Student: The target is a DUF4157 domain-containing protein from unclassified Caudoviricetes, possibly just one domain of it: MVIWESFARLLAKKVLGLLAREYMEYEGEKVEILFVRRLIPGWAWAQTWGRVILVRADHGDENSLNFLLRHEVVHVRQWKKYGFFFPFAYLFSSVKAFLSGKHPYYDNEFEAEAYKRG

The starting nanobody is: QVQLVESGGGLVQPGGSLRLSCAASGFTEPISYMGWYRQAPGKQRELVARFSVVRSPEYADSVKGRFTISGDNAKNTVYLQMNSLKPEDTAVYYCNAITYTEDRPGEEDHYWGQGTQVTVSS

A model of the two together, with the target as the first chain:
């Protein structure tokens, strides 16, 4: 997962328009937050890469940030469980949902968990 | 070289207004916070206002409703509009910038300007 964290930092710096970096402990998890101008895909507000959380700078106020972080910290715990292989597990879950005639994002087991527990 | 350059201080009568500016240059890491601290003679330096492009501004209780911090992200510049000034606002006002590096996670790197004097007297 360190390799994915390094990739996320590089992507934030070179492509996503990195504006600010912060470190915090959120619900028992030590996380690095990178505030960026844009995300890929463009409709996303936040995205988790290991313990690195990318957050769009236009997320709104502190309440909006808390709402996003409650969701993303579930992904941090999922990353800790699967490690380097989490992107592959995530992709497999999306493919499985799609082939079952379901939504590849909302019916992805990791996203469903993040919405339920976040 | 990292620099924080303050301007806009001076002498003003009670009830008056001043606008402080601070321009940042030479930073290689993104500036996560910029703000203003003040230090009156014989007192400790205290936070006045803190600005971030990604979080709501913070204010000391003693200045809420009178002071407004704002920023120009494109110029790495912050402004402090000080209204309804009181003699107790007399202090040296210091610009502050905070950055973080991945080398030392969770550790704040603080940078300070030279300070600008604000004097509020009859």
């Amino acid at each position: 997962m360190v390799i994915w964290e390094s990739f996320a930092r590089l992507l934030a710096k070179k492509v996503l328009g990195l504006l600010a970096r912060e470190y915090m402990e959120y619900e028992g998890e030590k996380v690095e937050i990178l505030f960026v101008r844009r995300l890929i895909p463009g409709w996303a507000w936040a995205q988790t890469w290991g313990r690195v959380i990318l957050v769009r700078a236009d997320h709104g106020d502190e309440n909006s940030l808390n709402f996003l972080l409650r969701h993303e910290v579930v992904h941090v715990r999922q990353w800790k469980k699967y490690g380097f292989f989490f992107p592959f597990a995530y992709l497999f879950s999306s493919v499985k949902a799609f082939l079952s005639g379901k939504h590849p994002y909302y019916d992805n087991e990791f996203e469903a968990e993040a919405y339920k527990r976040g | 070289q990292v620099q924080l350059v303050e301007s806009g201080g001076g002498l003003v009568q009670p009830g008056g207004s001043l606008r402080l500016s601070c321009a940042a240059s030479g930073f290689t890491e993104p500036i996560s916070y910029m703000g203003w601290y003040r230090q009156a003679p014989g007192k400790q330096r205290e936070l006045v206002a803190r600005f971030s492009v990604v979080r709501s501004p913070e204010y000391a209780d003693s200045v809420k409703g009178r002071f407004t911090i704002s920023g120009d992200n494109a110029k790495n510049t912050v402004y402090l509009q000080m209204n309804s000034l009181k003699p107790e606002d007399t202090a040296v006002y210091y610009c502050n910038a905070i950055t973080y590096t991945e080398d030392r996670p969770g550790e704040e790197d603080h940078y300070w300007g030279q300070g600008t004097q604000v004097t509020v007297s009859s």

Tutor: All the structures and binding effects we discuss are computed predictions, not measurements.

Student: Numbering sequentially along each chain, what happens with isoleucine in place of the binder's Pro105?

Tutor: The predicted effect is neutral. Both side chains rest against the target's Tyr23, so this CDR3 position seems to accept either nonpolar shape. The binder's Glu102 also gains a salt bridge to the target's Lys13, without any evident benefit. The starting design remains the current lead.

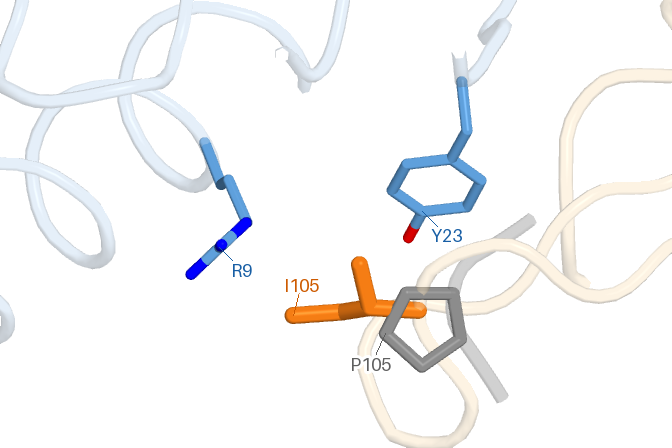
Isoleucine in place of Pro105 near target Arg9 and Tyr23, with the old side chain gray, the new one orange and target residues blue. In every panel, a dashed line is a polar contact in that particular model; a bond that most other predictions lack is treated as absent in the text.

Student: What about proline in place of Ser56 and lysine in place of Glu58, both in CDR2?

Tutor: Predicted binding stays about the same. Neither original residue has a stable contact with the target. Pro56 only grazes the target's Glu62, and Lys58 finds no lasting partner, so the interface hardly changes. Neither substitution is kept.

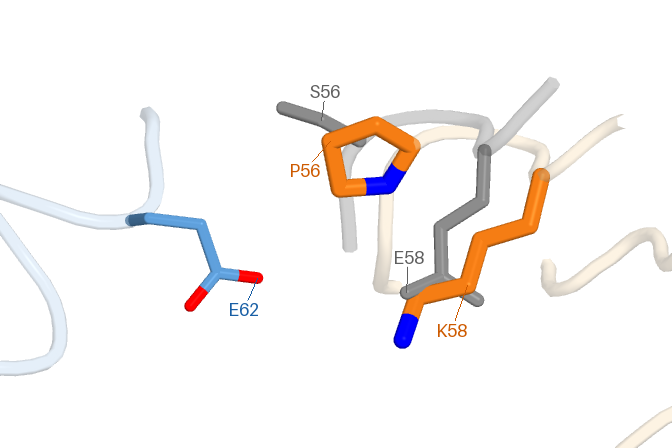
Proline in place of Ser56 and lysine in place of Glu58, with target Glu62.

Student: And threonine in place of Ser56, with arginine in place of Tyr100?

Tutor: This variant is predicted to bind more weakly. Position 56 still has no regular partner. In CDR3, Tyr100 makes a backbone hydrogen bond to the target's Arg21 and lies against Arg21, Glu22 and Tyr23, all on one strand. Arginine keeps most of that, but trades the packing against Glu22 for a salt bridge. A flexible charged chain may cover this surface less well than a flat ring, though the threonine could also be responsible.

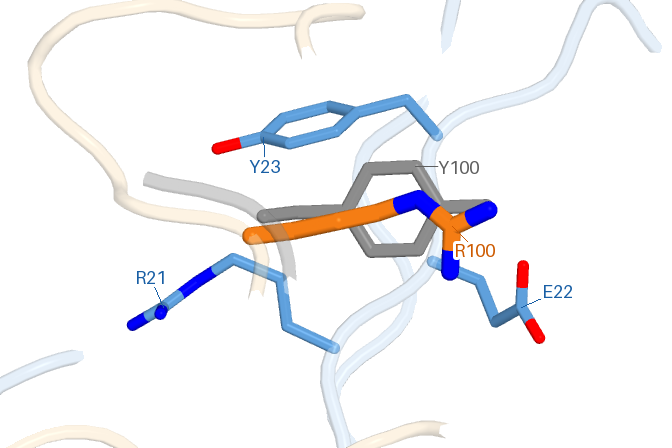
Arginine in place of Tyr100, with target Arg21, Glu22 and Tyr23.

Student: How does the binder fare with alanine in place of Arg55 and leucine in place of Gly106?

Tutor: The predicted effect is strongly negative, and the variant has no reliable placement on the target. In the current lead, Arg55 of CDR2 forms salt bridges with the target's strand residue Glu22 and helix residue Glu62. Alanine has neither the reach nor the charge for that, which is a plausible cause. However, leucine also adds bulk in CDR3 where Gly106 just brushes the target's Tyr23, and the effects can't be separated.

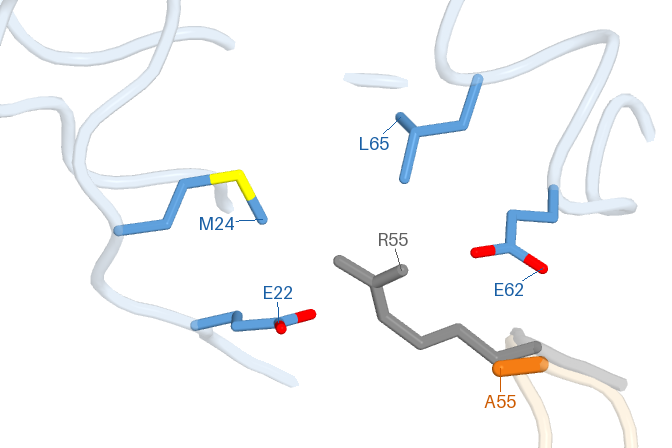
Alanine in place of Arg55, with target Glu22, Met24, Glu62 and Leu65.

Student: Suppose we have proline in place of Ser56 and isoleucine in place of Pro57.

Tutor: That variant is predicted to bind more tightly, and it becomes the current lead. Pro56 now settles against the target's Glu62, while position 57 has no persistent contact before or after. The binder's Arg55 gains contact with the target's Leu65, and its Pro30 loses contact with Leu19. Proline restricts the backbone, so shifting it by one position may reshape CDR2 to suit the target's helix. Pro56 brought no gain alongside Lys58 earlier, so I wouldn't credit it alone.

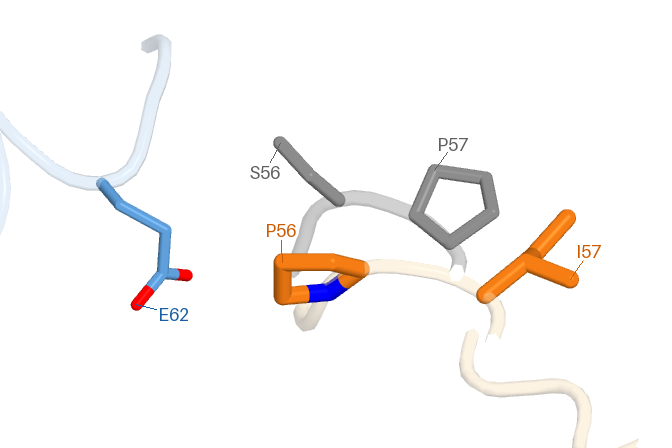
Proline in place of Ser56 and isoleucine in place of Pro57, with target Glu62.

Student: In CDR1, what follows from valine in place of Ile31 and aspartate in place of Tyr33?

Tutor: Binding is predicted to be much weaker, with no dependable arrangement of the complex. Ile31 only skims the target's Leu19, whereas Tyr33 leans on the target's Glu22 and hydrogen bonds to it. Aspartate removes the ring and would put a negative charge beside that glutamate. Repulsion is a reasonable guess, though the valine isn't tested separately.

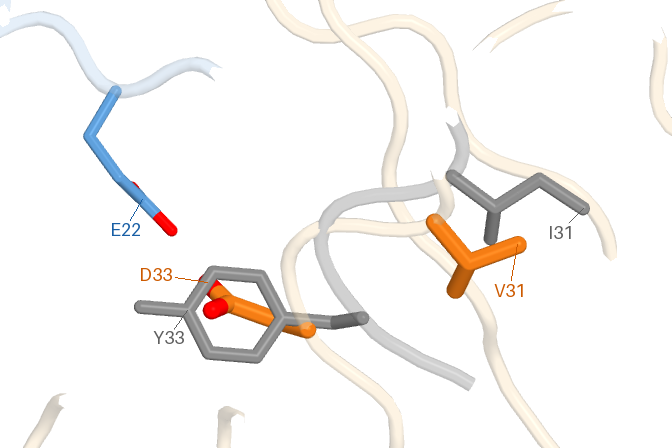
Aspartate in place of Tyr33 and valine in place of Ile31, with target Glu22.

Student: What do phenylalanine in place of Tyr100 and valine in place of Gly106 do?

Tutor: Their predicted effect is negative. Phe100 preserves the backbone hydrogen bond and the packing along the target's Arg21, Glu22 and Tyr23, and Val106 makes fuller contact with Tyr23 than glycine does. The contacts therefore don't explain the decline. The tyrosine hydroxyl may matter, or the loop may need glycine's backbone freedom.

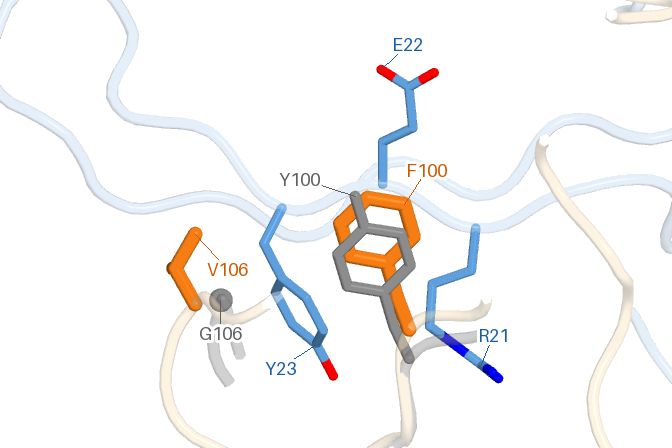
Phenylalanine in place of Tyr100 and valine in place of Gly106, with target Arg21, Glu22 and Tyr23.

Student: What about just asparagine in place of Ser32?

Tutor: It is predicted to bind far more weakly. Ser32, in CDR1, hydrogen bonds to the backbone of the target's Arg21. Asparagine keeps that bond and, along with the binder's Val54, gains contact with the target's Ala20. But the binder's Tyr33, Val54 and Arg55 lose their packing against the target's Glu22, Ala57 and Leu65, respectively. I infer that the larger side chain nudges its neighbors out of position, so keeping a hydrogen bond isn't enough.

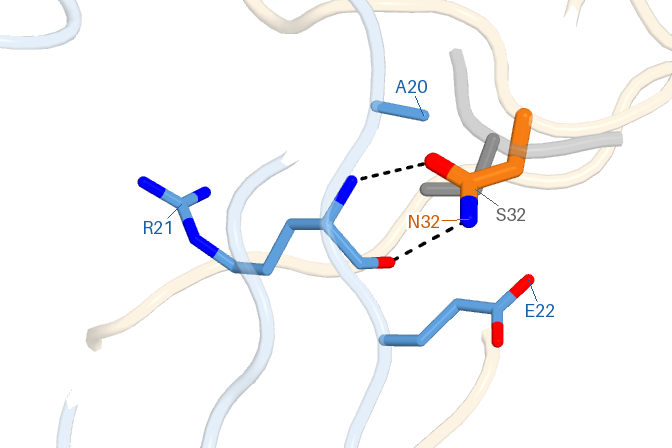
Asparagine in place of Ser32, with target Ala20, Arg21 and Glu22.

Student: And tryptophan in place of Ser32?

Tutor: Here the predicted effect is severely negative, and no trustworthy binding position emerges. Serine's small hydroxyl reaches right up to the target's backbone. A bulky indole probably can't fit that space or reproduce the geometry of the bond.

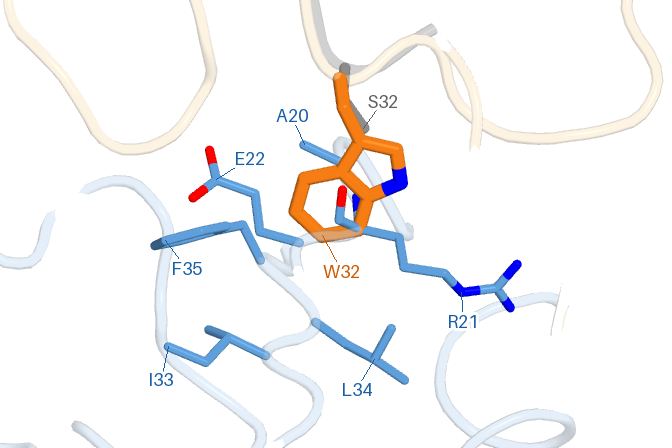
Tryptophan in place of Ser32, overlaid on the current lead's pose, with target Ala20, Arg21, Glu22, Ile33, Leu34 and Phe35.

Student: How about threonine in place of Ser32, together with glutamate in place of Tyr100?

Tutor: The pair is predicted to bind much more weakly, and how it would dock is uncertain. Threonine retains a hydroxyl, but its extra methyl group may crowd the approach to the target's Arg21. Glutamate gives up Tyr100's ring and would bring negative charge near the target's Glu22. Either could be responsible.

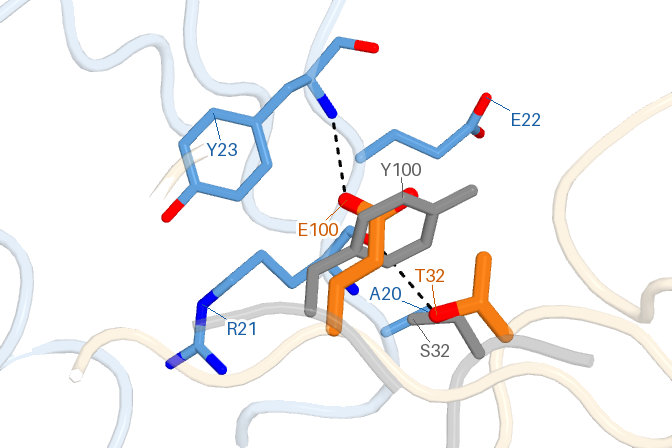
Glutamate in place of Tyr100 and threonine in place of Ser32, with target Ala20, Arg21, Glu22 and Tyr23.

Student: What does lysine in place of Glu58 do by itself?

Tutor: The predicted effect is positive, and this variant takes over as the current lead. Neither residue holds a contact with the target, so direct interactions don't account for it. Reversing the charge might suit CDR2's approach to the target's acidic Glu22 and Glu62. The same substitution gave no gain when paired with Pro56 while Pro57 was still present, so any benefit seems to depend on the surrounding loop.

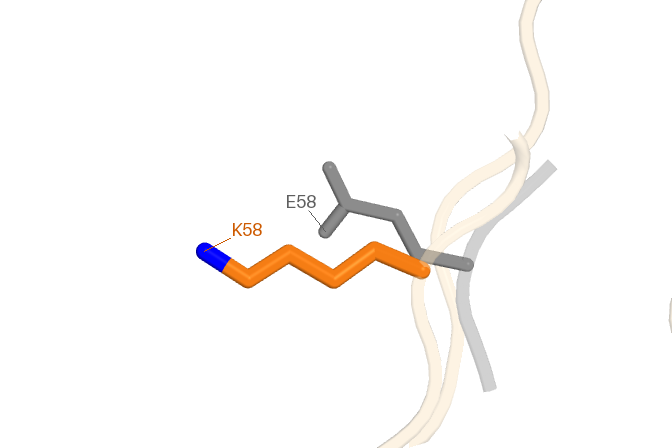
Lysine in place of Glu58, with no target residue close enough to be drawn.

Student: And next to it, asparagine in place of Ile57?

Tutor: Weaker binding is predicted. Neither side chain steadily engages the target, yet the binder's Arg55 loses its packing against the target's Phe35 and Leu65, and its Glu102 loses a salt bridge to Arg21. Branched, nonpolar isoleucine may hold CDR2 in a shape that presents Arg55 well. Its influence would be indirect, and it stays in the design.

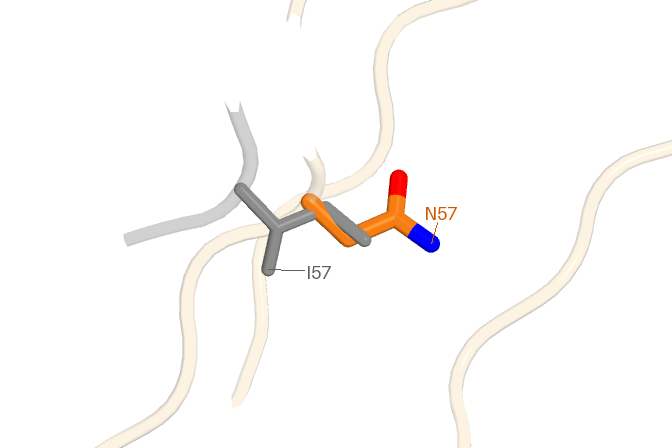
Asparagine in place of Ile57, with no target residue near enough to be shown.

Student: What comes of phenylalanine in place of Tyr33 and serine in place of Thr101?

Tutor: This variant is predicted to bind more tightly, making it the current lead. Phe33 gives up the hydrogen bond to the target's Glu22 but keeps its ring against that residue. In CDR3, Thr101 only lightly touches the target's Arg21 and Tyr23, whereas Ser101 makes a backbone hydrogen bond to Tyr23. Losing threonine's branch may let the loop lie closer to the strand. The credit can't be divided, but the hydroxyl at position 33 appears dispensable in this setting.

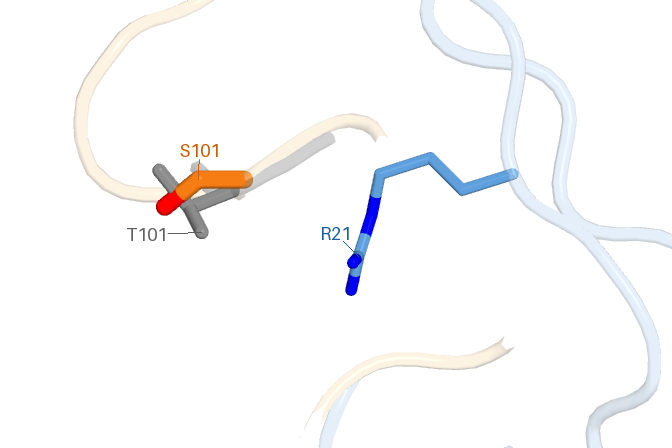
Serine in place of Thr101, with target Arg21.

Student: What if we have alanine in place of Pro30 and histidine in place of Tyr100?

Tutor: The predicted effect is sharply negative. Pro30, in CDR1, nestles against the target's Leu18 and Ala20, while alanine makes only glancing contact with Leu19 and Ala20. His100 keeps the tyrosine's contacts and even adds a hydrogen bond to the backbone of the target's Arg21. Losing proline's nonpolar surface and rigidity could explain the drop, but so could histidine's smaller, more polar ring.

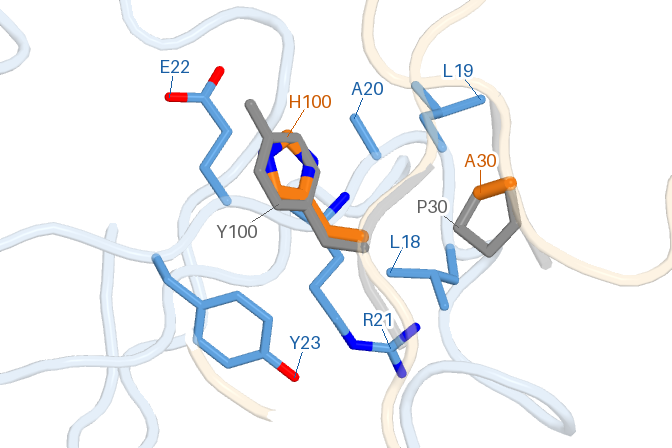
Histidine in place of Tyr100 and alanine in place of Pro30, with target Leu18, Leu19, Ala20, Arg21, Glu22 and Tyr23.

Student: And glycine in place of Ser32, with valine in place of Phe33?

Tutor: Far weaker binding is predicted, without a credible bound structure. Glycine has no hydroxyl to offer the backbone of the target's Arg21, and valine probably can't cover Glu22 as the ring does. This hints that smallness alone isn't sufficient at position 32, though the valine clouds that reading.

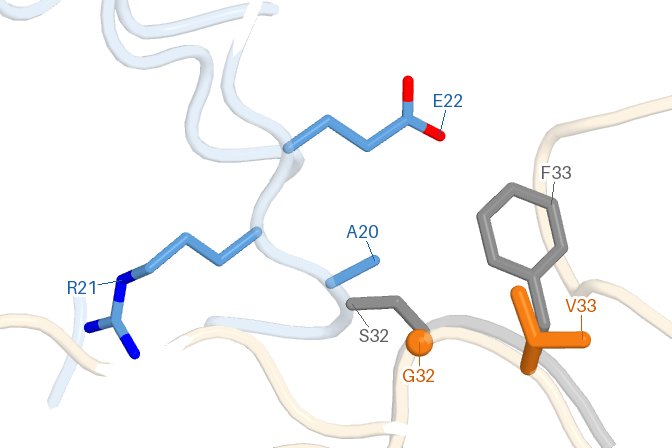
Glycine in place of Ser32 and valine in place of Phe33, with target Ala20, Arg21 and Glu22.

Student: What about glutamate in place of Ser32 and phenylalanine in place of Arg104?

Tutor: The predicted effect is heavily negative, and the binder's position is left unresolved. Glutamate is longer than serine and would carry negative charge toward the target's backbone and Glu22. Arg104, in CDR3, has only marginal contact with the target's Tyr23. Given the other results at position 32, I suspect the glutamate, although the phenylalanine may contribute.

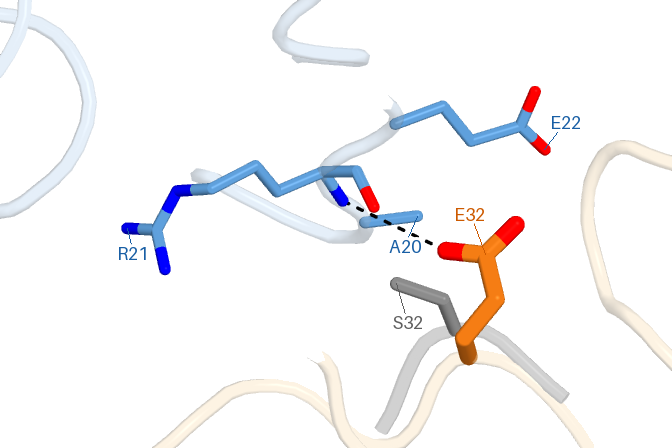
Glutamate in place of Ser32, with target Ala20, Arg21 and Glu22.

Student: Which design comes out best overall?

Tutor: The current lead, which carries Phe33, Pro56, Ile57, Lys58 and Ser101. It is predicted to bind far more tightly than the starting nanobody, and its interface is modelled with confidence. Its sequence is: QVQLVESGGGLVQPGGSLRLSCAASGFTEPISFMGWYRQAPGKQRELVARFSVVRPIKYADSVKGRFTISGDNAKNTVYLQMNSLKPEDTAVYYCNAITYSEDRPGEEDHYWGQGTQVTVSS

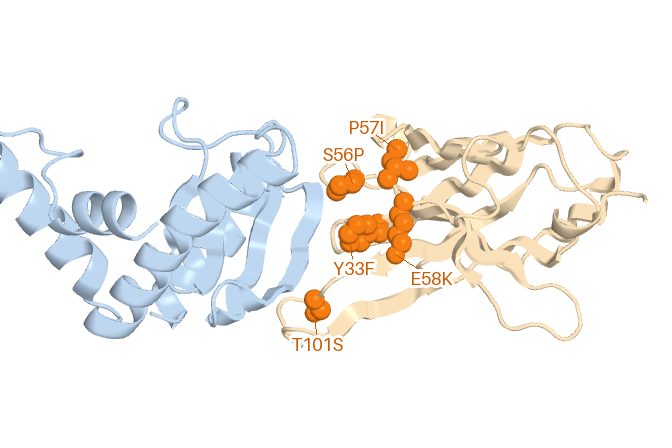
The whole final complex, with the target pale blue, the binder pale orange and the side chains that differ from the start as orange spheres.

Student: So what does this target want from a binder?

Tutor: The predictions favor a close fit along the target's strand from Ala20 to Tyr23. On the binder, that means serine at 32 for the backbone hydrogen bond, an aromatic ring at 33 against Glu22, and Pro30 against Leu18 and Ala20. Tyr100 and Ser101 follow the strand with backbone hydrogen bonds, while position 105 accepts proline or isoleucine beside Tyr23.

They also favor matched charges. The binder's Arg55 bridges the target's Glu22 and Glu62, its Glu29 and Glu102 pair with Arg21, and Glu102 reaches Lys13 too, though neither binder glutamate is varied here. In CDR2, Val54 meets the target's Phe35 and Ala57, and the preferred stretch after Arg55 is Pro56, Ile57 and Lys58, the last two apparently acting without direct contact.

Above all, the predictions argue against replacing Ser32. Variants that replace Tyr100 or Gly106, remove Pro30 or Arg55, lose the ring at 33 or put acidic side chains near the target's Glu22 also fare poorly, though that evidence comes from paired substitutions. An added contact is no guarantee of tighter predicted binding, especially if it disturbs the surrounding fit.